# Tuning a nanobody against an anti-anti-sigma factor

The binder covers a patch of helices and neighbouring loops, where a hydrophobic centre is bordered by acidic side chains, an arginine and an exposed phenylalanine. This surface belongs to the anti-anti-sigma regulatory factor (antagonist of anti-sigma factor) of Thermaerobacter, and the binder is a nanobody of 122 residues.

Target sequence: MDDVLQLPAGSGHRLLLNGDLDFERAERIAAALQRYAGGPVVLDLSRCQFIDSTGIGVLVDALRSYAARGIEVTAVRVRPAVFEVLEIVGAVDVFGRGLFEIVLDEGEDA

Starting nanobody: QVQLVESGGGMVQPGGSLRLSCAASGFTISSYIMSWVRRAPGKGPEWVSTILLKPDNTYYADSVKGRFTISRDNAKNTLYLQMNSLKPEDTALYYCARLEGDKEDYDAYLHWGQGTQVTVSS

The predicted pose of the binder on its target:
């Protein structure tokens, strides 16, 4: 099962993380996010119930990389528990509260 | 047993400097995201700064950017916050925090200590 599903979304894509963004998946997810070179992107963490310190690093690095490469991130979709963690560690403040879309349901892969 | 002990606070005039320390025990500080958070009188918690796992990967709230520097000394297992050009609005109780994720507990934060008081009086 792929760790990141790349799904069409308008002129760009929605990158759906297929599970938790944690130490065990972080390297594979980071590689998949870095390979993306298309249009505007939605980072969809709606299947991510848990994020750890390594996972936060991967997310932050991806957001910085996309900005440096001129890839627009139109939303970061997160569940409430993950949003709380991101808020507490300052990621919401750094990247802007309006970037984050809080969702209650897991994302679909079609 | 995880413990975080903050120190180095005190009273200082505007424009002064302080260096806060957070001594960690029961875990290896370089294996976790570490943050400084502050609480001003009558206000809720305010994020100040975070240091990630990768070297030199640091972030700051806009209100402290350019004046504060977060760092760690892995040999001493200690987190630091160098605070320069202090202002009255920096007056707060400062805590260091370690992220501790728990899938079964919505409190995905944290160990933190009792805090160290910084008072900047004009």

Nothing here is measured: structures and outcomes alike come from computer prediction. Residues are numbered sequentially along each chain, without an antibody scheme. Every mutation is in the binder, and each step is compared with the baseline, the best design so far.

1. The binder's L53, in CDR2, only grazes the target's S53 and T54. Would L53T strengthen the grip? No, the predicted grip weakens, and leucine stays. The variant has no reliable placement on the target, so its contacts cannot tell us why.

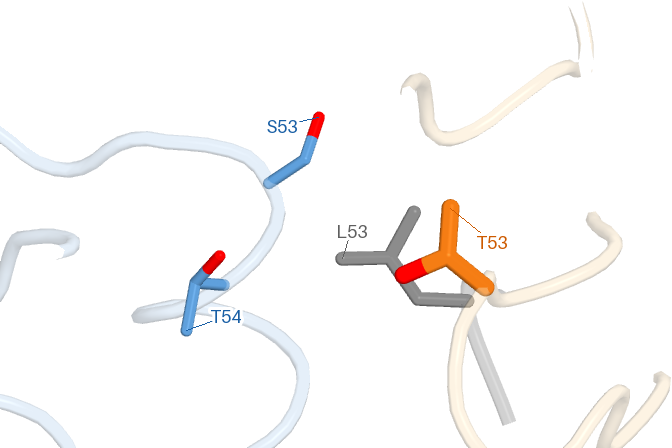
L53T, laid onto the earlier design's pose, with the old side chain gray, the new one orange and target residues S53 and T54 blue. Only one of the repeated predictions is pictured each time, with dashes for its possible hydrogen bonds; the description keeps to bonds found in a majority of the models.

2. Y109, in CDR3, makes no lasting contact with the target. With Y109K, would the binder hold on more firmly? Yes, far more firmly in the prediction, and this becomes the baseline. The lysine makes no lasting contact either, so the effect is probably indirect. Hydrogen bonds shift elsewhere: binder N57 gains one to target D61, the backbone of binder T58 gains one to R64, and binder Y59 trades R64 for the backbone of V89. The backbone of binder I33 loses its bond to S53.

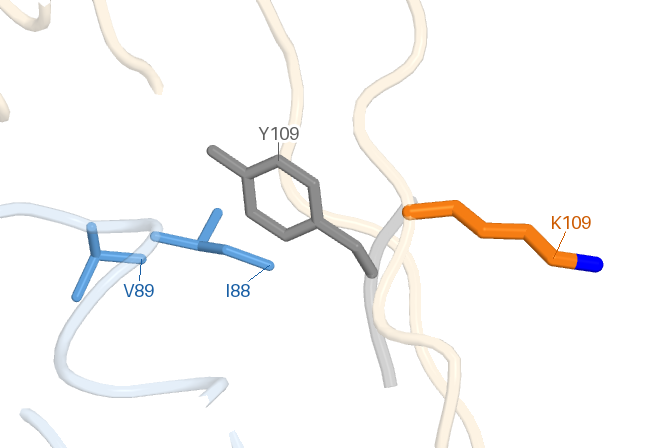
Y109K, with target residues I88 and V89.

3. Y106, in CDR3, rests against the target's V85. Can you tell whether Y106F improves or worsens binding? It worsens predicted binding and is dropped. Yet the phenylalanine touches target Q49, F50, A81 and V85, binder I33 regains its backbone bond to S53, and binder L53 meets T54. These added contacts do not explain the loss.

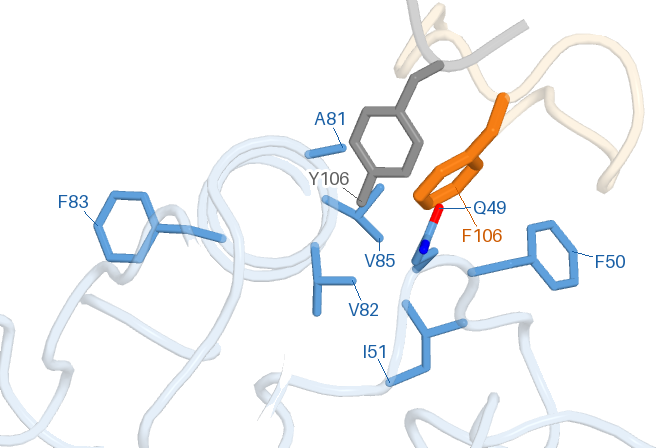
Y106F, with target residues including Q49, F50, A81 and V85.

4. K103, in CDR3, forms salt bridges with the target's D20 and D22 and leans on F50. Does K103R disrupt the association? No, the modelled association improves, and arginine joins the baseline. Its partners are the same. Its flat, charged tip may simply be better at spanning the carboxylates while lying against an aromatic ring.

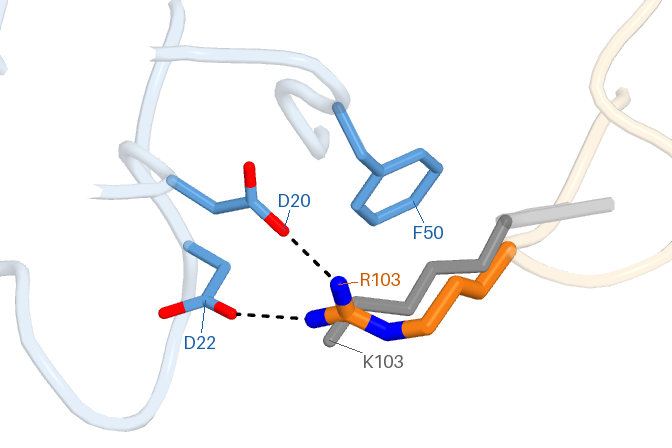
K103R, with target residues D20, D22 and F50.

5. Binder L53 now sits against target S53, and binder Y106 against F50, A81 and V85. Do L53M and Y106W together tend to improve or spoil binding? They are predicted to spoil it badly, and neither is kept. Methionine reaches S53 and T54, but tryptophan finds no stable contact. Among other shifts, binder T58 loses its bond to R64, and binder Y59 leaves V89 for V60 and R64. The larger ring may fit poorly, though either mutation could be responsible.

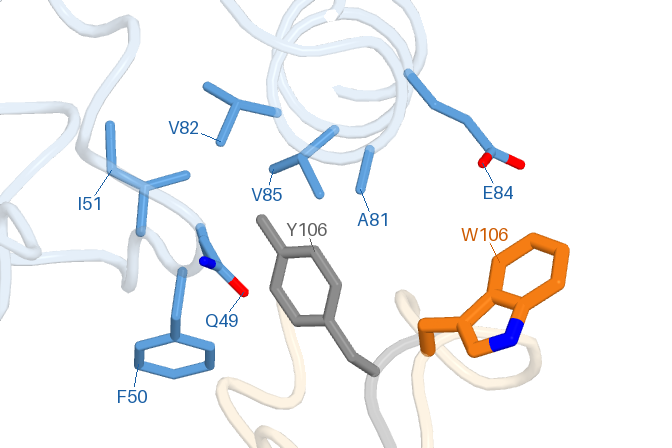
Y106W, with target residues including F50, A81 and V85.

6. Y106 still lies against the target's F50, A81 and V85. Would Y106F strengthen the grip now that R103 is present? No, the computed grip weakens again, so tyrosine remains. Phenylalanine keeps the same partners, while binder Y59 loses touch with A91. Losing on both backgrounds suggests that the hydroxyl matters, perhaps for loop shape or solvation, since it shows no hydrogen bond to the target.

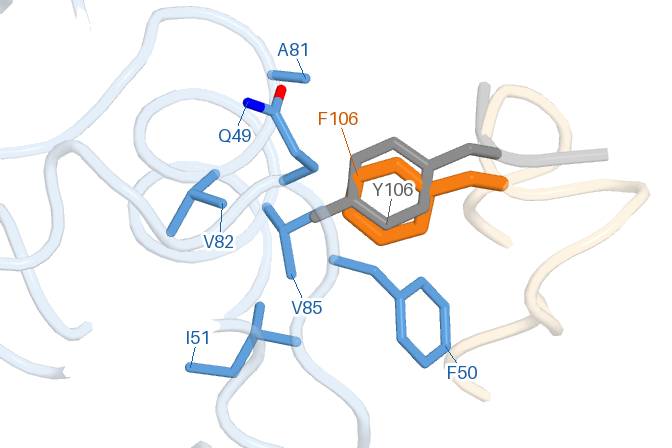
Y106F, with target residues including F50, I51, A81 and V85.

7. G101, in CDR3, has no side chain and no persistent contact. With G101L, would the binder hold the target more firmly? Yes, the predicted hold is firmer, and the mutation is carried forward. Leucine settles against target F50, D52 and V85, although binder Y106 gives up A81. The likely gain is the burial of hydrophobic surface that glycine leaves uncovered.

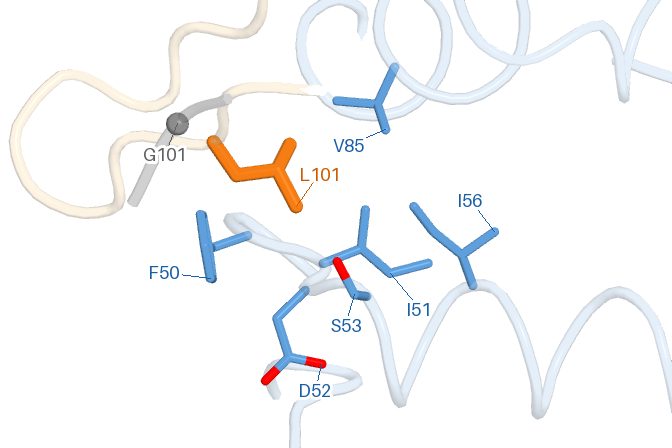
G101L, with target residues including F50, D52 and V85.

8. Framework residue T50 touches the target's V89 and hydrogen-bonds to its backbone, while binder Y106 now rests on Q49 and F50. Can you tell whether T50D with Y106V improves or worsens binding? The pair greatly worsens predicted binding, and the baseline stands. Aspartate still touches V89 but loses the hydrogen bond, and valine only brushes A81. A charge beside hydrophobic surface and a missing ring could both be costly, and this step cannot separate them.

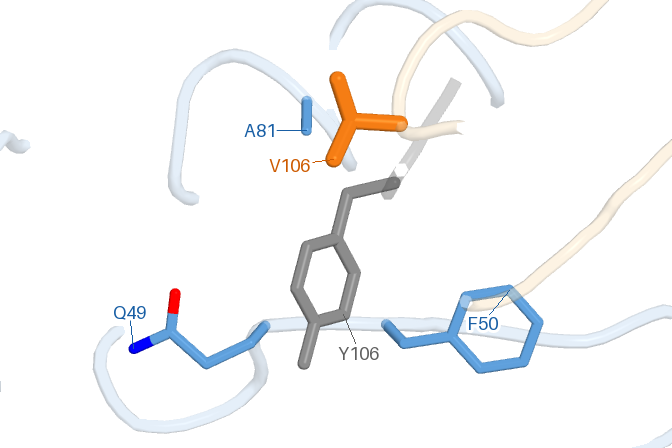
Y106V, with target residues Q49, F50 and A81.

9. D107, in CDR3, lies near the target's E84, which is also negative. Does D107R disrupt the association? No, the modelled association is about the same, and the baseline keeps aspartate. Arginine removes the like-charge pairing but hardly reaches E84. Perhaps water screens these charges enough that their sign matters little.

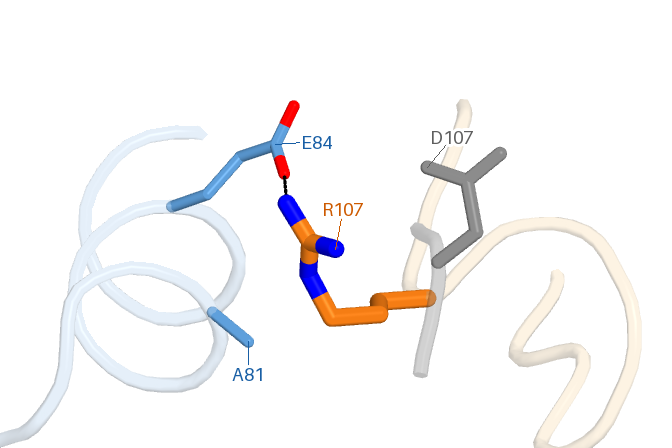
D107R, with target residues A81 and E84.

10. Binder L101 contacts target F50, D52 and V85, and binder Y106 contacts Q49 and F50. Do L101V and Y106G tend to improve or spoil binding? They are expected to spoil it, and both are discarded. Valine keeps F50 and V85 but misses D52, while glycine only skims the surface. Reduced packing is a plausible cause, with each mutation's share unknown.

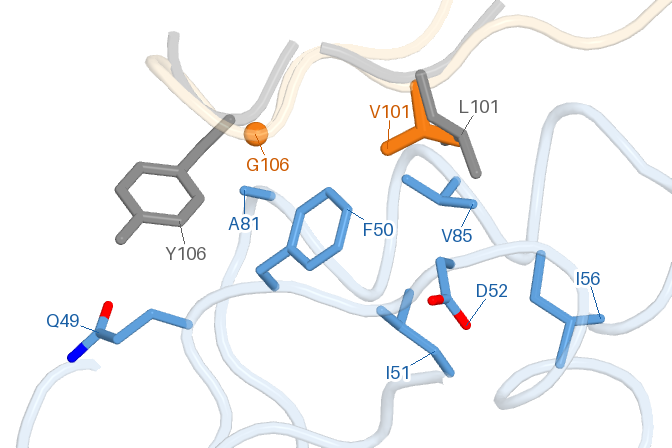
L101V and Y106G, with target residues including Q49, F50, D52 and V85.

11. Would L101P, replacing the leucine that covers target F50, D52 and V85, strengthen the grip? No, the predicted grip is weaker, and leucine stays. Proline retains F50 and D52 but loses V85. Its compact ring probably lacks the reach, and may also constrain the loop.

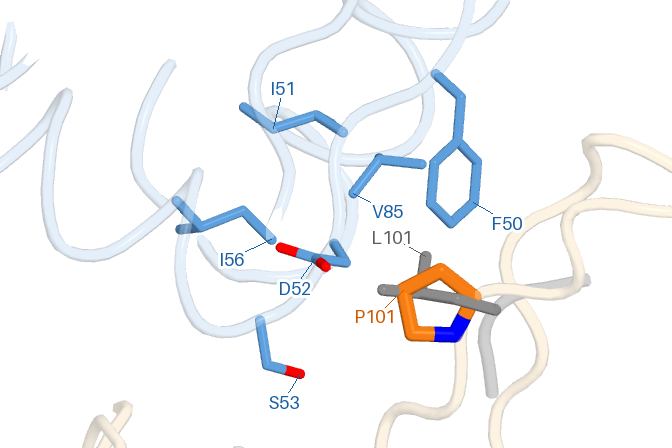
L101P, with target residues including F50, D52 and V85.

12. I33, in CDR1, nestles against the target's S53 and I56. With I33Y, would the binder hold on more firmly? No, far less firmly by prediction, so the baseline is unchanged. No dependable binding arrangement emerges. Tyrosine may be too bulky to sit against this helix, but there are no trustworthy contacts to confirm that.

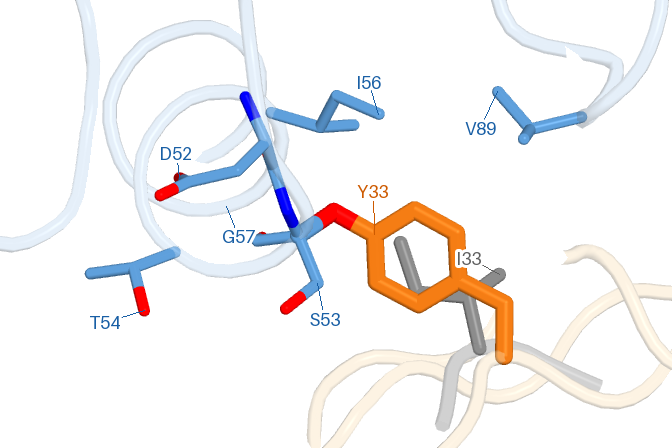
I33Y, with target residues including S53, I56 and V89.

13. Binder L53 touches target S53, and binder R103 pairs with D20 and D22 while lying on F50. Can you tell whether L53K with R103A improves or worsens binding? Computed binding is much worse, and neither is kept. Lysine still meets S53 and alanine still meets F50, but the salt bridges vanish. Their loss is the likeliest explanation, although the new lysine may contribute.

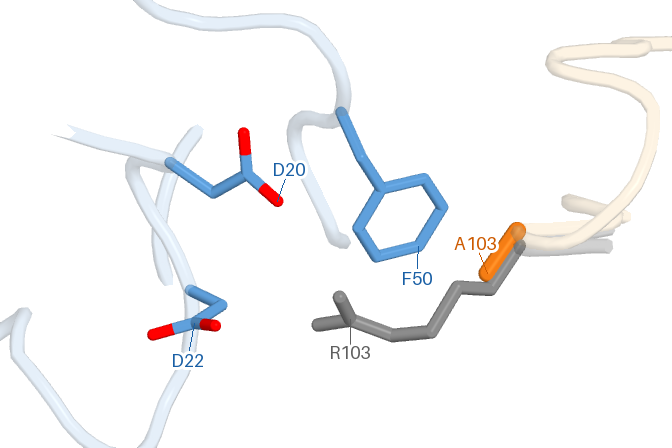
R103A, with target residues D20, D22 and F50.

14. Does I33L, which only moves the branch of the side chain touching target S53 and I56, disrupt the association? Yes, the modelled association suffers, and isoleucine remains. Leucine keeps I56 but exchanges S53 for V89. Taken with the tyrosine result, this suggests that the site is sensitive to shape as well as size.

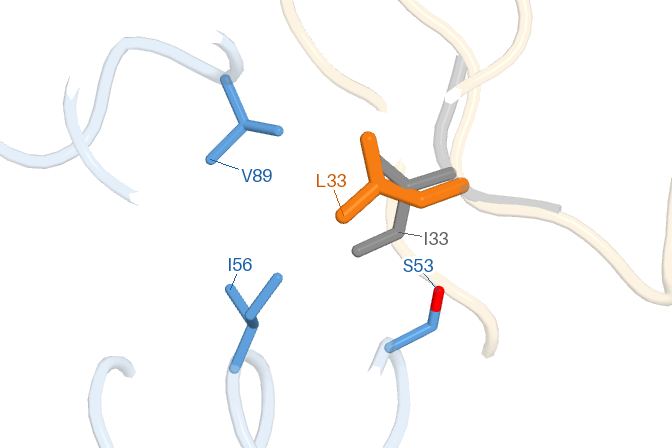
I33L, with target residues S53, I56 and V89.

15. N57, in CDR2, hydrogen-bonds to the target's D61 and R64, and binder L101 covers F50, D52 and V85. Do N57S and L101P tend to improve or spoil binding? They spoil predicted binding severely and are dropped. Serine scarcely reaches D61 or R64, and proline again loses V85. Binder Y106 also comes away from Q49 and F50, and binder A108 from V85. Since L101P alone costs less, losing the asparagine's bonds probably adds to the damage.

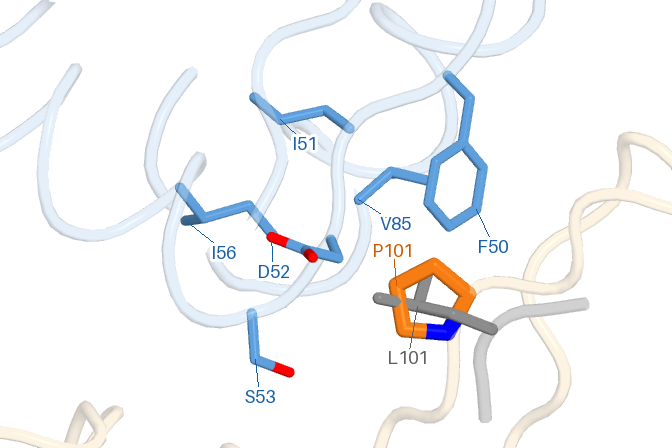
L101P, with target residues including F50, D52, I56 and V85.

16. Would L101S, putting a small polar side chain where leucine meets target F50, D52 and V85, strengthen the grip? No, the computed grip weakens, and the baseline holds. Serine makes only glancing contact with F50 and I51. Like glycine and proline, it seems unable to cover the patch as leucine does.

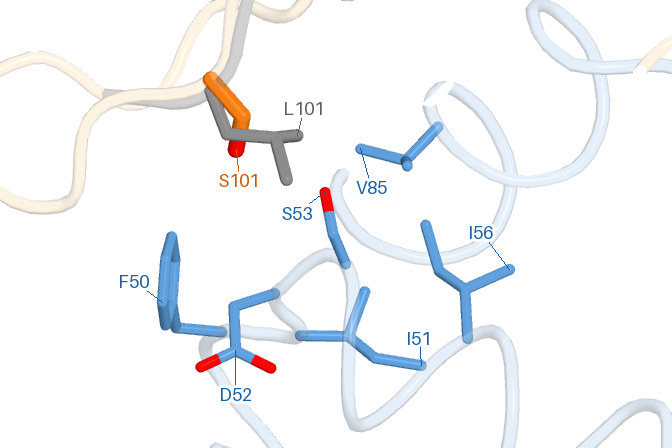
L101S, with target residues including F50, I51, D52 and V85.

17. In CDR3, A108 rests on the target's V85, and K109 just brushes I88. With A108G and K109F, would the binder hold on more firmly? Yes, the predicted hold is firmer, and both enter the baseline. Glycine only grazes V85 and I88, and phenylalanine only grazes I88, so the contacts do not explain the gain. The loop may settle differently, but neither mutation can be credited alone.

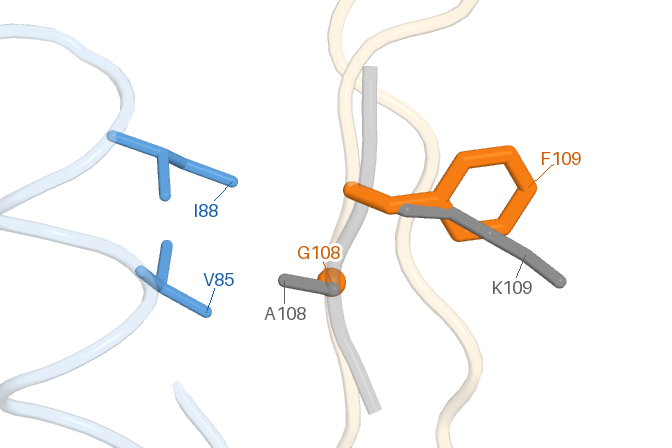
A108G and K109F, with target residues V85 and I88.

The best design comes from step 17. It differs from the start by G101L, K103R, A108G and Y109F, the last reached by way of lysine. It is predicted to bind far better than the starting nanobody, and its interface is modelled with confidence.

Final nanobody: QVQLVESGGGMVQPGGSLRLSCAASGFTISSYIMSWVRRAPGKGPEWVSTILLKPDNTYYADSVKGRFTISRDNAKNTLYLQMNSLKPEDTALYYCARLELDREDYDGFLHWGQGTQVTVSS

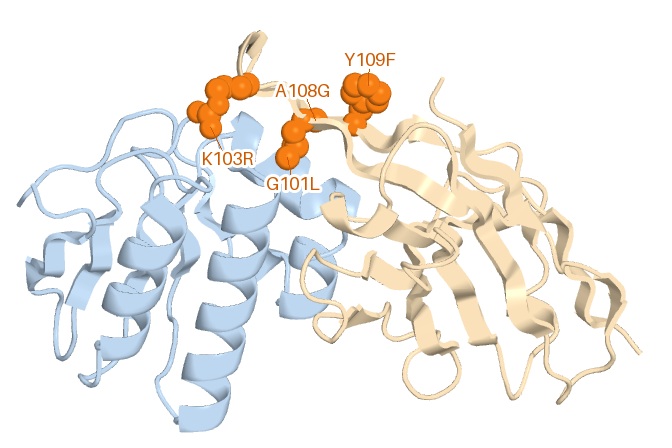
The whole final complex, with the target pale blue, the binder pale orange and the side chains that differ from the start as orange spheres.

What, then, does this target want? In CDR3, the predictions favor leucine at 101 to cover target F50, D52 and V85, arginine at 103 to pair with D20 and D22, and tyrosine at 106 beside Q49 and F50. They also favor glycine at 108 together with phenylalanine at 109, for unclear reasons. Elsewhere they favor isoleucine at 33 against target S53 and I56, leucine at 53, and probably asparagine at 57 to bond with D61 and R64.

The binder's W47, T50 and Y59 enclose the target's V89 and hydrogen-bond to its backbone. Binder L52 and L99 add hydrophobic packing, and K54 pairs with target D61. None of these is mutated on its own, so their roles rest mainly on the modelled structure.

The predictions argue against tyrosine or leucine at 33, shorter side chains at 101, and removing the hydroxyl at 106. With less certainty, because the mutations come in pairs, they also disfavor aspartate at 50, losing the charge at 103, and enlarging or removing the ring at 106. Reversing the charge at 107 brings no predicted gain.